The binder covers a patch of strands and loops, bordered by a short stretch of helix, on a quercetin dioxygenase-like cupin family protein from Actinomycetes. This surface mixes charged side chains and accessible backbone groups with a few nonpolar residues. The binder is an 80-residue helical miniprotein. All structures and outcomes described here are computed, and none comes from an assay.

Target sequence: MQKTSLTALARHELEHAQNSSSGRSAKTVFGGREHALRQTLIALREGVTMGDHESPGDATVHVLSGRIELTTADASWSGWNGDLIIVPDAIHNVRALEDSVLLLTVVKKA

Starting binder sequence: SRRRRIAEASIRAAEEYLREAGDQEAADDLVGQLENTRDQYAGNPLIALRSFREELEAVAENAEQEYGYSELARILRRLQ

Predicted complex (target, then binder):
């Protein structure tokens, strides 16, 4: 599996999120036990929040489509399609301000 | 922690089941989702237990609904 269309996968996962009771879906795009890198595509319906959680390691979020708000105790940032957000080393949540698709990239903790 | 142990047991169960089934793509996908759950929700007691459980259940639903692995979903739910 040498290539994945993120555009096609984003469409599929957003449709799944729209039909899900949680309003979200996820698909691991790259990973496995033998790799330090994990990339997960996450689709969120408008208004859905990934509740407070911590960073899973060194991580970024690339907003592939839509708009999200990332909130810590001290601050909020918005990200639009094309933005790359450095995931903070603090408890945060992510709220979809419209239907959104994100690519989460993580270097796994040992 | 108890949450970390549950998440790691879930990862092992998914890996074993899907290796036996010969479905490495489903294994990579579902294990990756469980690893995210572990890394994001299992280590900090300030994070709500309900949020951790909801994430585990989302993976069990995906095993069943995306891939048709109802037995794996049952195994994962039992570990919660």
């Amino acid at each position: 599996m040498q290539k994945t269309s993120l555009t096609a996968l984003a469409r599929h996962e957003l449709e799944h999120a729209q039909n899900s009771s949680s309003g979200r879906s996820a698909k691991t795009v790259f990973g496995g036990r033998e790799h330090a890198l994990r990339q997960t595509l996450i689709a969120l319906r408008e208004g859905v929040t990934m509740g407070d959680h911590e960073s899973p390691g060194d991580a970024t979020v690339h907003v592939l489509s839509g708009r999200i708000e990332l909130t810590t105790a001290d601050a909020s940032w918005s990200g639009w399609n094309g933005d790359l957000i450095i995931v903070p080393d603090a408890i945060h949540n992510v709220r979809a301000l419209e239907d959104s698709v994100l690519l989460l990239t993580v270097v796994k903790k040992a | 922690s108890r949450r970390r142990r549950i998440a790691e047991a879930s990862i092992r169960a998914a890996e074993e089941y899907l290796r036996e089934a010969g479905d490495q793509e489903a294994a990579d996908d579902l294990v990756g989702q469980l690893e995210n759950t572990r890394d994001q929700y299992a280590g900090n007691p300030l994070i709500a237990l309900r949020s951790f459980r909801e994430e585990l259940e989302a993976v069990a639903e995906n095993a069943e609904q995306e891939y048709g692995y109802s037995e794996l979903a049952r195994i994962l739910r039992r570990l919660q």

Each mutant is made from the running best, initially the starting design, and is compared with it. Replacements always refer to the binder.

## Mutant 1: N36W/Y41H

Both replacements lie in the binder's second helix. Asn36 hydrogen-bonds to target Arg38 and Thr40 and rests against that arginine, while Tyr41 packs on target His53. The mutant ranks about level with the starting design, which remains the running best.

Trp36 trades the polar contacts for packing on target Pro56, Leu104 and Val106. His41 stays on His53 and adds a hydrogen bond to the backbone of target Asp52. Other contacts shift too: binder Glu35 gains a salt bridge to target Arg33, while binder Asp29 loses its bridge to target Lys27. Gains and losses may cancel, though the separate effect of each replacement is unknown.

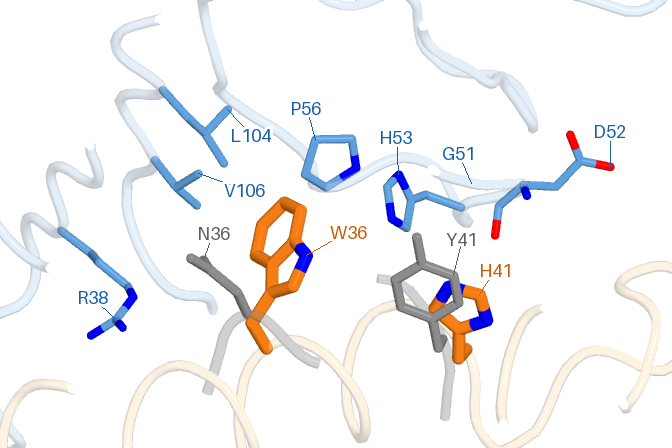
N36W/Y41H is shown with target Arg38, Asp52, His53, Pro56, Leu104 and Val106, with old side chains in gray, new ones in orange and target residues in blue. In every panel, a dashed line is a polar contact in that particular model; only those that persist from model to model count as bonds in the text.

## Mutant 2: D29N

Binder Asp29, in the second helix, lies against target Lys27 and forms a salt bridge with it. It also hydrogen-bonds to target Thr28, through both its backbone and its side chain. With asparagine here, predicted affinity decreases, and the replacement is dropped.

Asn29 retains only the packing on Lys27. Although close to aspartate in size, it has no charge and presents a donor in place of an acceptor oxygen. That may spoil the fit against the target strand, and the lost bonds to Thr28 are a likely part of the cost.

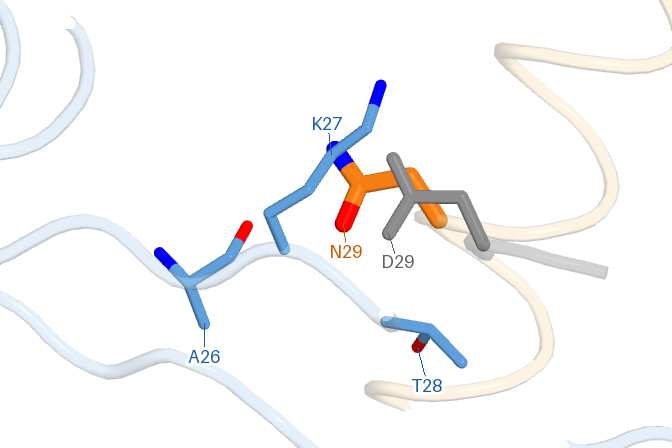
D29N is shown beside target Ala26, Lys27 and Thr28.

## Mutant 3: Q33D

One helical turn along, binder Gln33 packs on target Ala26 and hydrogen-bonds to its backbone. The aspartate mutant ranks worse, so the starting design stands.

Asp33 only grazes Ala26, and binder Asp29 loses its backbone hydrogen bond to target Thr28. A new contact between binder Ile47 and target Ile91 does not compensate. Aspartate is probably too short to reach the strand, and it lacks glutamine's ability to donate a hydrogen bond.

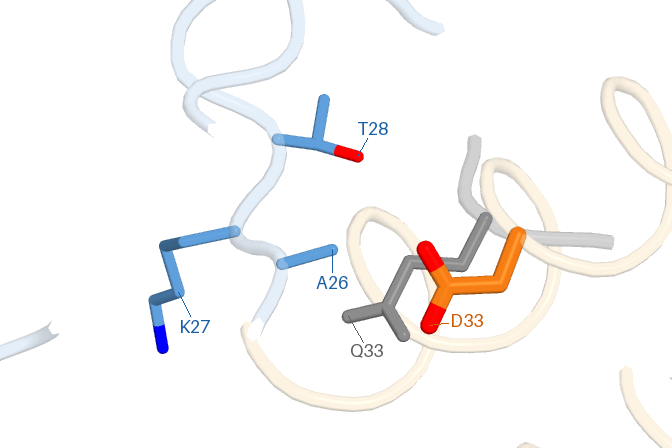
Q33D is shown near target Ala26, Lys27 and Thr28.

## Mutant 4: Q40M

Binder Gln40, late in the second helix, sits against target His53 and Pro56 and makes a backbone-to-backbone hydrogen bond with target Glu54. Methionine strengthens the modelled interaction, and Q40M becomes the running best.

Met40 has the same partners, so the contacts alone do not explain the gain. The hydrogen bond uses only main-chain atoms, leaving the side chain to pack. A flexible nonpolar group plausibly suits the histidine and proline rings better than an amide, which must shed water to lie there.

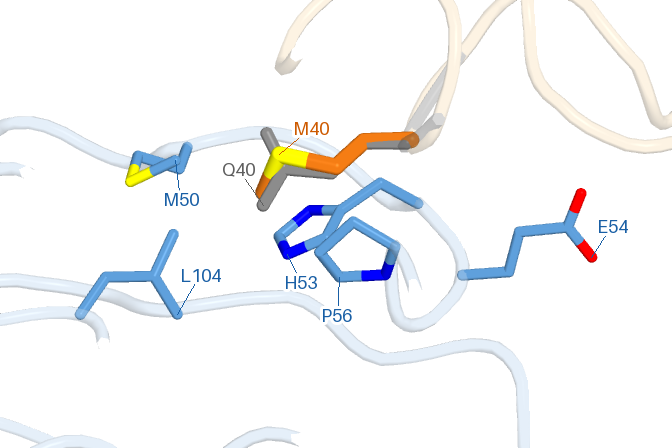
Q40M is shown among target Met50, His53, Glu54, Pro56 and Leu104.

## Mutant 5: E35W/E61F

Binder Glu35, in the second helix, forms a salt bridge with target Arg38. Binder Glu61, in the third, touches target Ser20 and hydrogen-bonds to Ser21 and Ser22 in the same loop. Together the replacements are expected to hurt, and neither is kept.

Trp35 lies against target Gly32 and Arg33, and Phe61 keeps only the contact with Ser20. The lost salt bridge may be responsible, or a bulky ring may suit the serine loop poorly. The paired change cannot separate these possibilities.

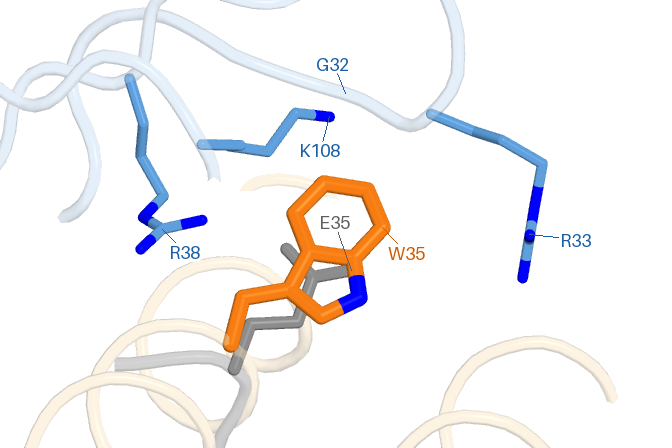
E35W is shown with target Gly32, Arg33, Arg38 and Lys108.

## Mutant 6: D29H

This replacement returns to binder Asp29, the partner of target Lys27 and Thr28. The mutant ranks far worse, leaving Q40M as the running best.

No reliable binding arrangement is predicted, so contacts cannot be assigned to His29. Its ring may be too large for a position this close to the target backbone.

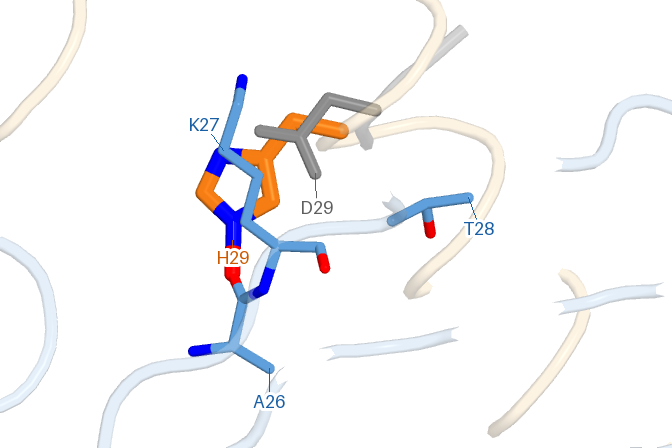
D29H is shown next to target Ala26, Lys27 and Thr28.

## Mutant 7: E66S

In the third helix, binder Glu66 hydrogen-bonds to target His12 but also sits near the like charge of target Glu13. Serine leaves predicted affinity essentially unchanged and is not adopted.

Ser66 makes only a glancing contact with target His16. Losing the hydrogen bond may be offset by relief of the repulsion, or this edge of the interface may simply contribute little.

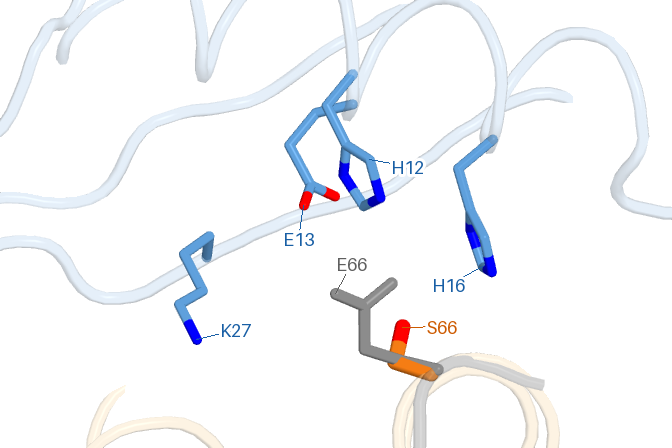
E66S is shown with target His12, Glu13, His16 and Lys27.

## Mutant 8: E54V/E55Y

These neighbors belong to the binder's third helix. Glu54 has no persistent contact with the target, whereas Glu55 forms a salt bridge with target Arg24. The modelled interaction gets much weaker, and the pair is discarded.

The mutant cannot be placed on the target with confidence. Removing the partner of Arg24 is the most direct explanation, but valine is also a poor helix former and could contribute.

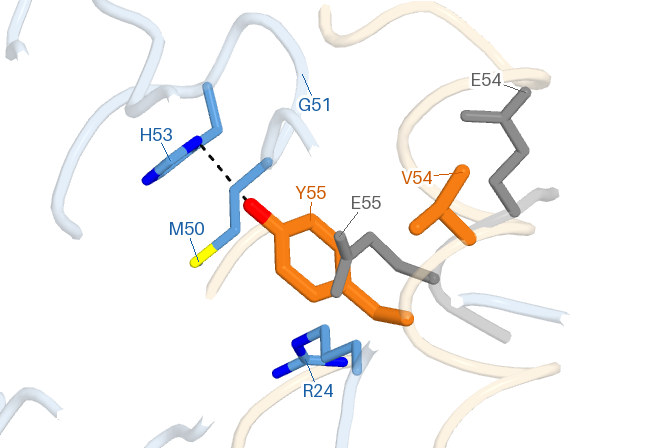
E54V/E55Y is shown near target Arg24, Met50, Gly51 and His53.

## Mutant 9: Y41R

In the running best, binder Tyr41 packs on target His53 and hydrogen-bonds both to it and to the backbone of target Gly51. Arginine causes a large decrease in predicted affinity and is not carried forward.

The predicted placement is too uncertain to reveal new contacts. Histidine at this position was tolerated alongside N36W, which suggests that the site favors a ring against His53 over a long, positively charged chain.

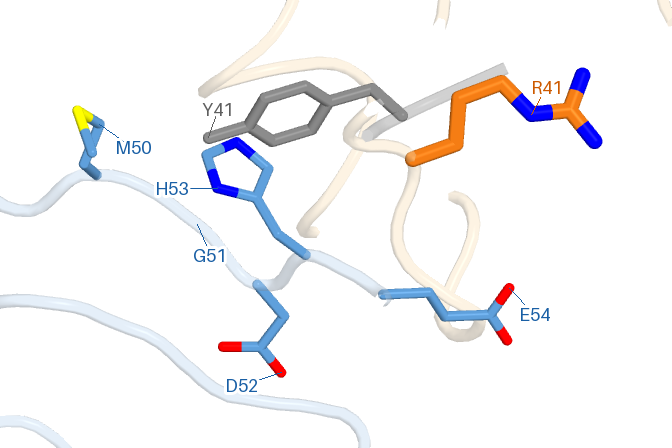
Y41R is shown beside the target segment from Met50 to Glu54.

## Mutant 10: S51N

Binder Ser51, early in the third helix, only brushes target Gly51 and Asp52. The asparagine mutant ranks better, making Q40M/S51N the running best.

Asn51 packs on Gly51 and hydrogen-bonds to the backbone of Asp52. Glycine leaves the main chain of this target loop accessible, and the longer amide side chain appears to span a gap that serine could not.

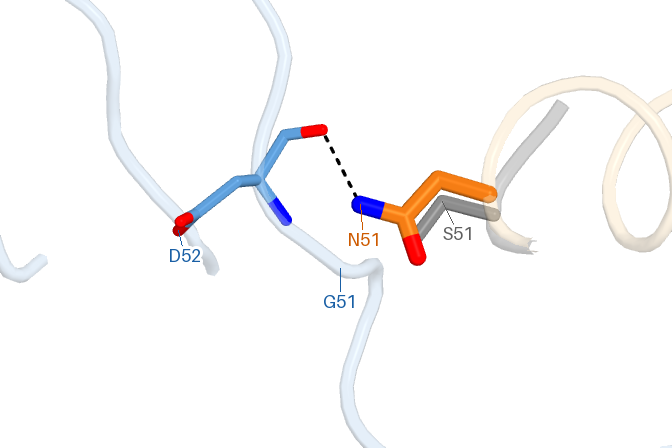
S51N is shown with target Gly51 and Asp52.

## Mutant 11: E35V/E55Y

Both binder glutamates form salt bridges, Glu35 with target Arg38 and Glu55 with target Arg24. Replacing them is expected to hurt greatly, and the running best is unchanged.

Val35 has little contact with target Arg33 or Arg38, and Tyr55 packs on target Met50. Despite some new contacts elsewhere, binder Asn36 loses its hydrogen bonds to target Arg38 and Thr40, and binder Met40 loses its backbone bond to target Glu54. The salt bridges may help hold the helices in register. E55Y is common to this mutant and mutant 8, which casts suspicion on it without isolating its effect.

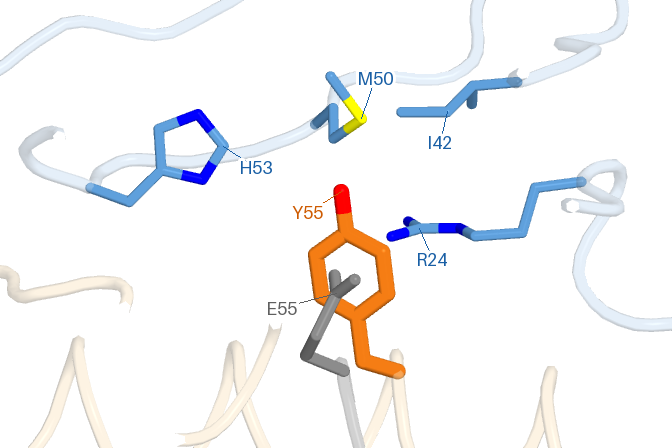
E55Y is shown with target Arg24, Ile42, Met50 and His53.

## Mutant 12: A48S/F52L

Binder Ala48 lies in the loop before the third helix and Phe52 lies within that helix. Neither touches the target consistently. Predicted affinity increases, and Q40M/A48S/S51N/F52L becomes the running best.

Ser48 and Leu52 likewise make no lasting target contact. Elsewhere, binder Glu61 gains a hydrogen bond to the backbone of target Ser22, and binder Arg38 no longer sits close to target Arg38, its like charge. A small adjustment in the binder's own packing could account for this, but neither replacement can be credited alone.

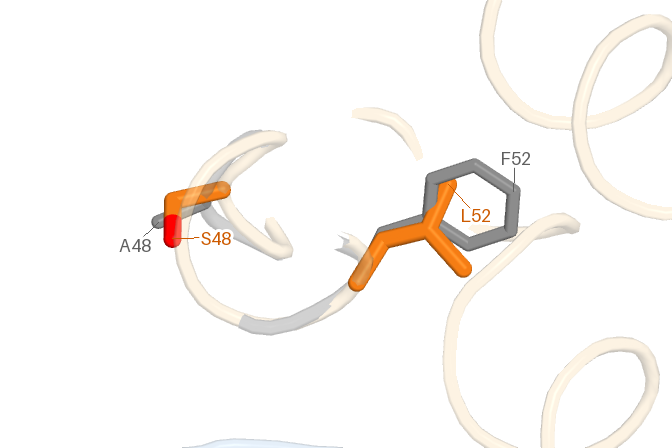
A48S/F52L is shown on the binder, with no target residue near enough to be drawn.

## Mutant 13: D29S/E54D

Binder Asp29 still pairs with target Lys27 and hydrogen-bonds to target Thr28, while binder Glu54 now skims target Arg24. The mutant ranks about the same as the running best and is not retained.

Ser29 gives up the salt bridge and packing with Lys27 but preserves the hydrogen bonds to Thr28. Asp54 remains marginal, and binder Gln33 adds a backbone hydrogen bond to Thr28. Set beside the asparagine and histidine mutants, this suggests that bonding to Thr28 matters more than charge at position 29, although the second replacement limits that inference.

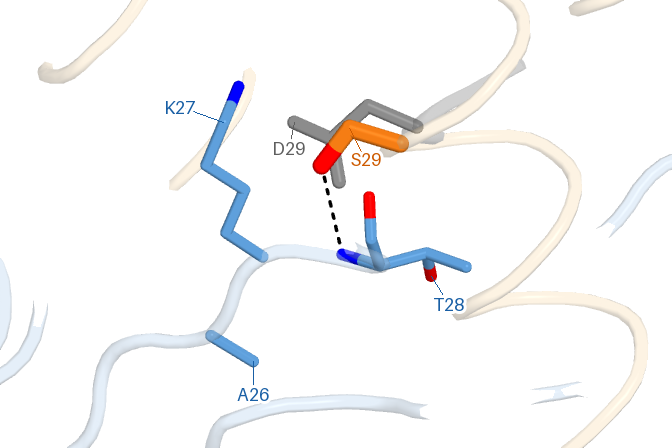
D29S is shown alongside target Ala26, Lys27 and Thr28.

## Mutant 14: E61G

Binder Glu61 hydrogen-bonds to the side chains and backbone of target Ser21 and Ser22. Glycine has no appreciable effect on the modelled interaction, and the glutamate stays.

Gly61 makes no stable target contact. Binder Gln65 gains a hydrogen bond to the backbone of target His16, while binder Asn62 loses one to the backbone of target Ala26. The bonds to the serine loop are probably worth little, perhaps because water can replace them. Their loss alone is therefore unlikely to explain mutant 5.

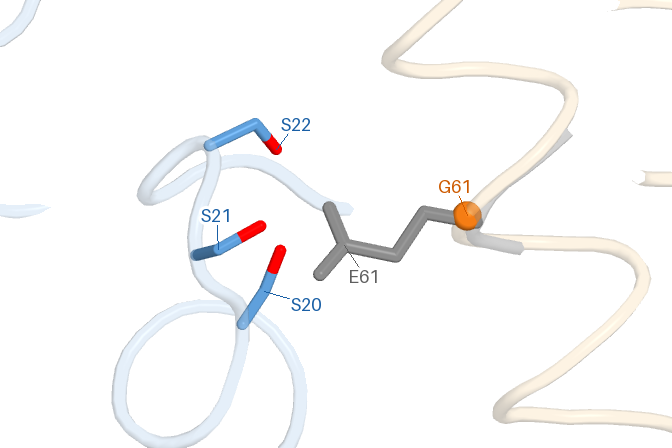
E61G is shown near target Ser20, Ser21 and Ser22.

## Mutant 15: Y41F

Binder Tyr41 rests on target His53 and hydrogen-bonds to it. With the hydroxyl removed, predicted affinity holds steady, and the running best keeps its tyrosine.

Phe41 maintains the packing without the hydrogen bond. Together with the histidine and arginine mutants, this points to the ring as the useful feature.

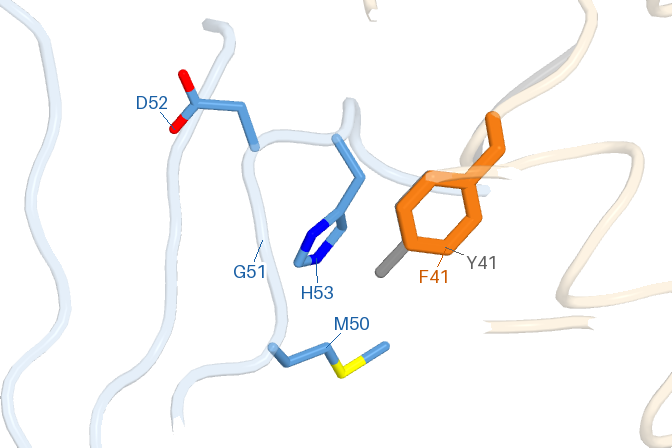
Y41F is shown with target Met50, Gly51, Asp52 and His53.

## Mutant 16: I47A/E55V

Binder Ile47, in the loop after the second helix, packs against target His53, Glu54 and Ile91. Binder Glu55 supplies the salt bridge to target Arg24. This mutant ranks far worse and is set aside.

Ala47 scarcely reaches target Asp52, and Val55 only grazes Arg24. The disruption spreads: binder Glu35 loses its bridge to target Arg38, binder Asn36 its bond to target Thr40, and binder Met40 its packing on target Pro56. Lost nonpolar bulk and lost charge pairing could each contribute, and their shares are unresolved.

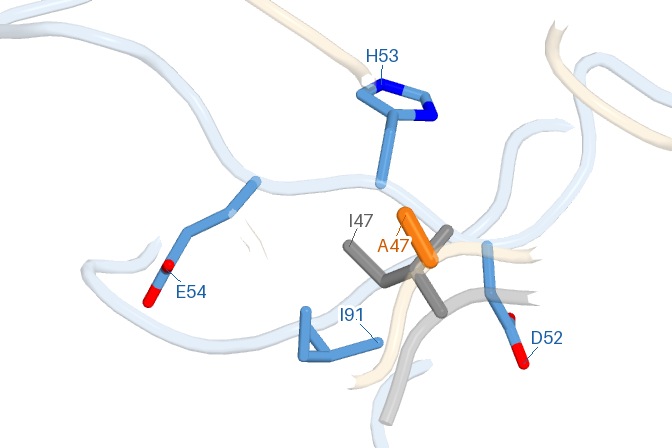
I47A is shown with target Asp52, His53, Glu54 and Ile91.

## The final design

The best design overall is mutant 12, which carries Q40M/A48S/S51N/F52L. It ranks far better than the starting design, and its interface is predicted with confidence.

Final binder sequence: SRRRRIAEASIRAAEEYLREAGDQEAADDLVGQLENTRDMYAGNPLISLRNLREELEAVAENAEQEYGYSELARILRRLQ

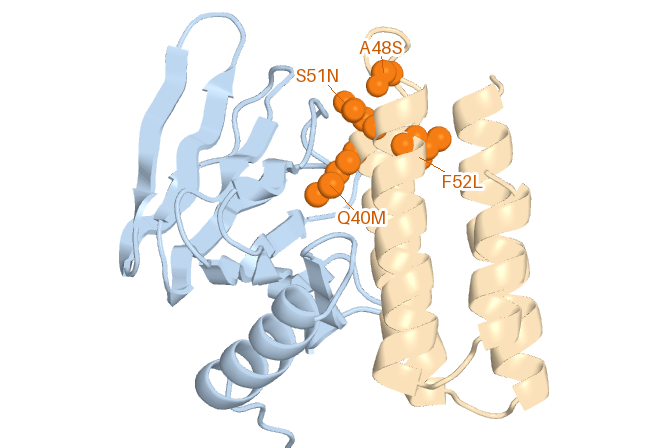
The whole final complex is shown with the target in pale blue, the binder in pale orange and the side chains that differ from the start as orange spheres.

## What the target favors

Along the target strand from Ala26 to Thr28, the predictions favor hydrogen-bonding partners of the right reach: aspartate or possibly serine at binder position 29, and glutamine at 33. Around the target loop from Gly51 to Pro56, they favor methionine at binder position 40, an aromatic ring at 41 and asparagine at 51. Isoleucine at 47 is probably worth keeping, though it was never changed alone.

The binder's Glu55 and Glu35, opposite target Arg24 and Arg38, also look worth preserving. Every mutant that replaces Glu55 ranks far worse, and those replacing Glu35 rank worse or far worse, but all carry a second replacement. Ser48 and Leu52 are favored as a pair despite having no steady target contact, while binder positions 61 and 66 tolerate small side chains.

The predictions disfavor asparagine or histidine at binder position 29, aspartate at 33, arginine at 41, and exchanging the arginine-facing glutamates for nonpolar or aromatic residues.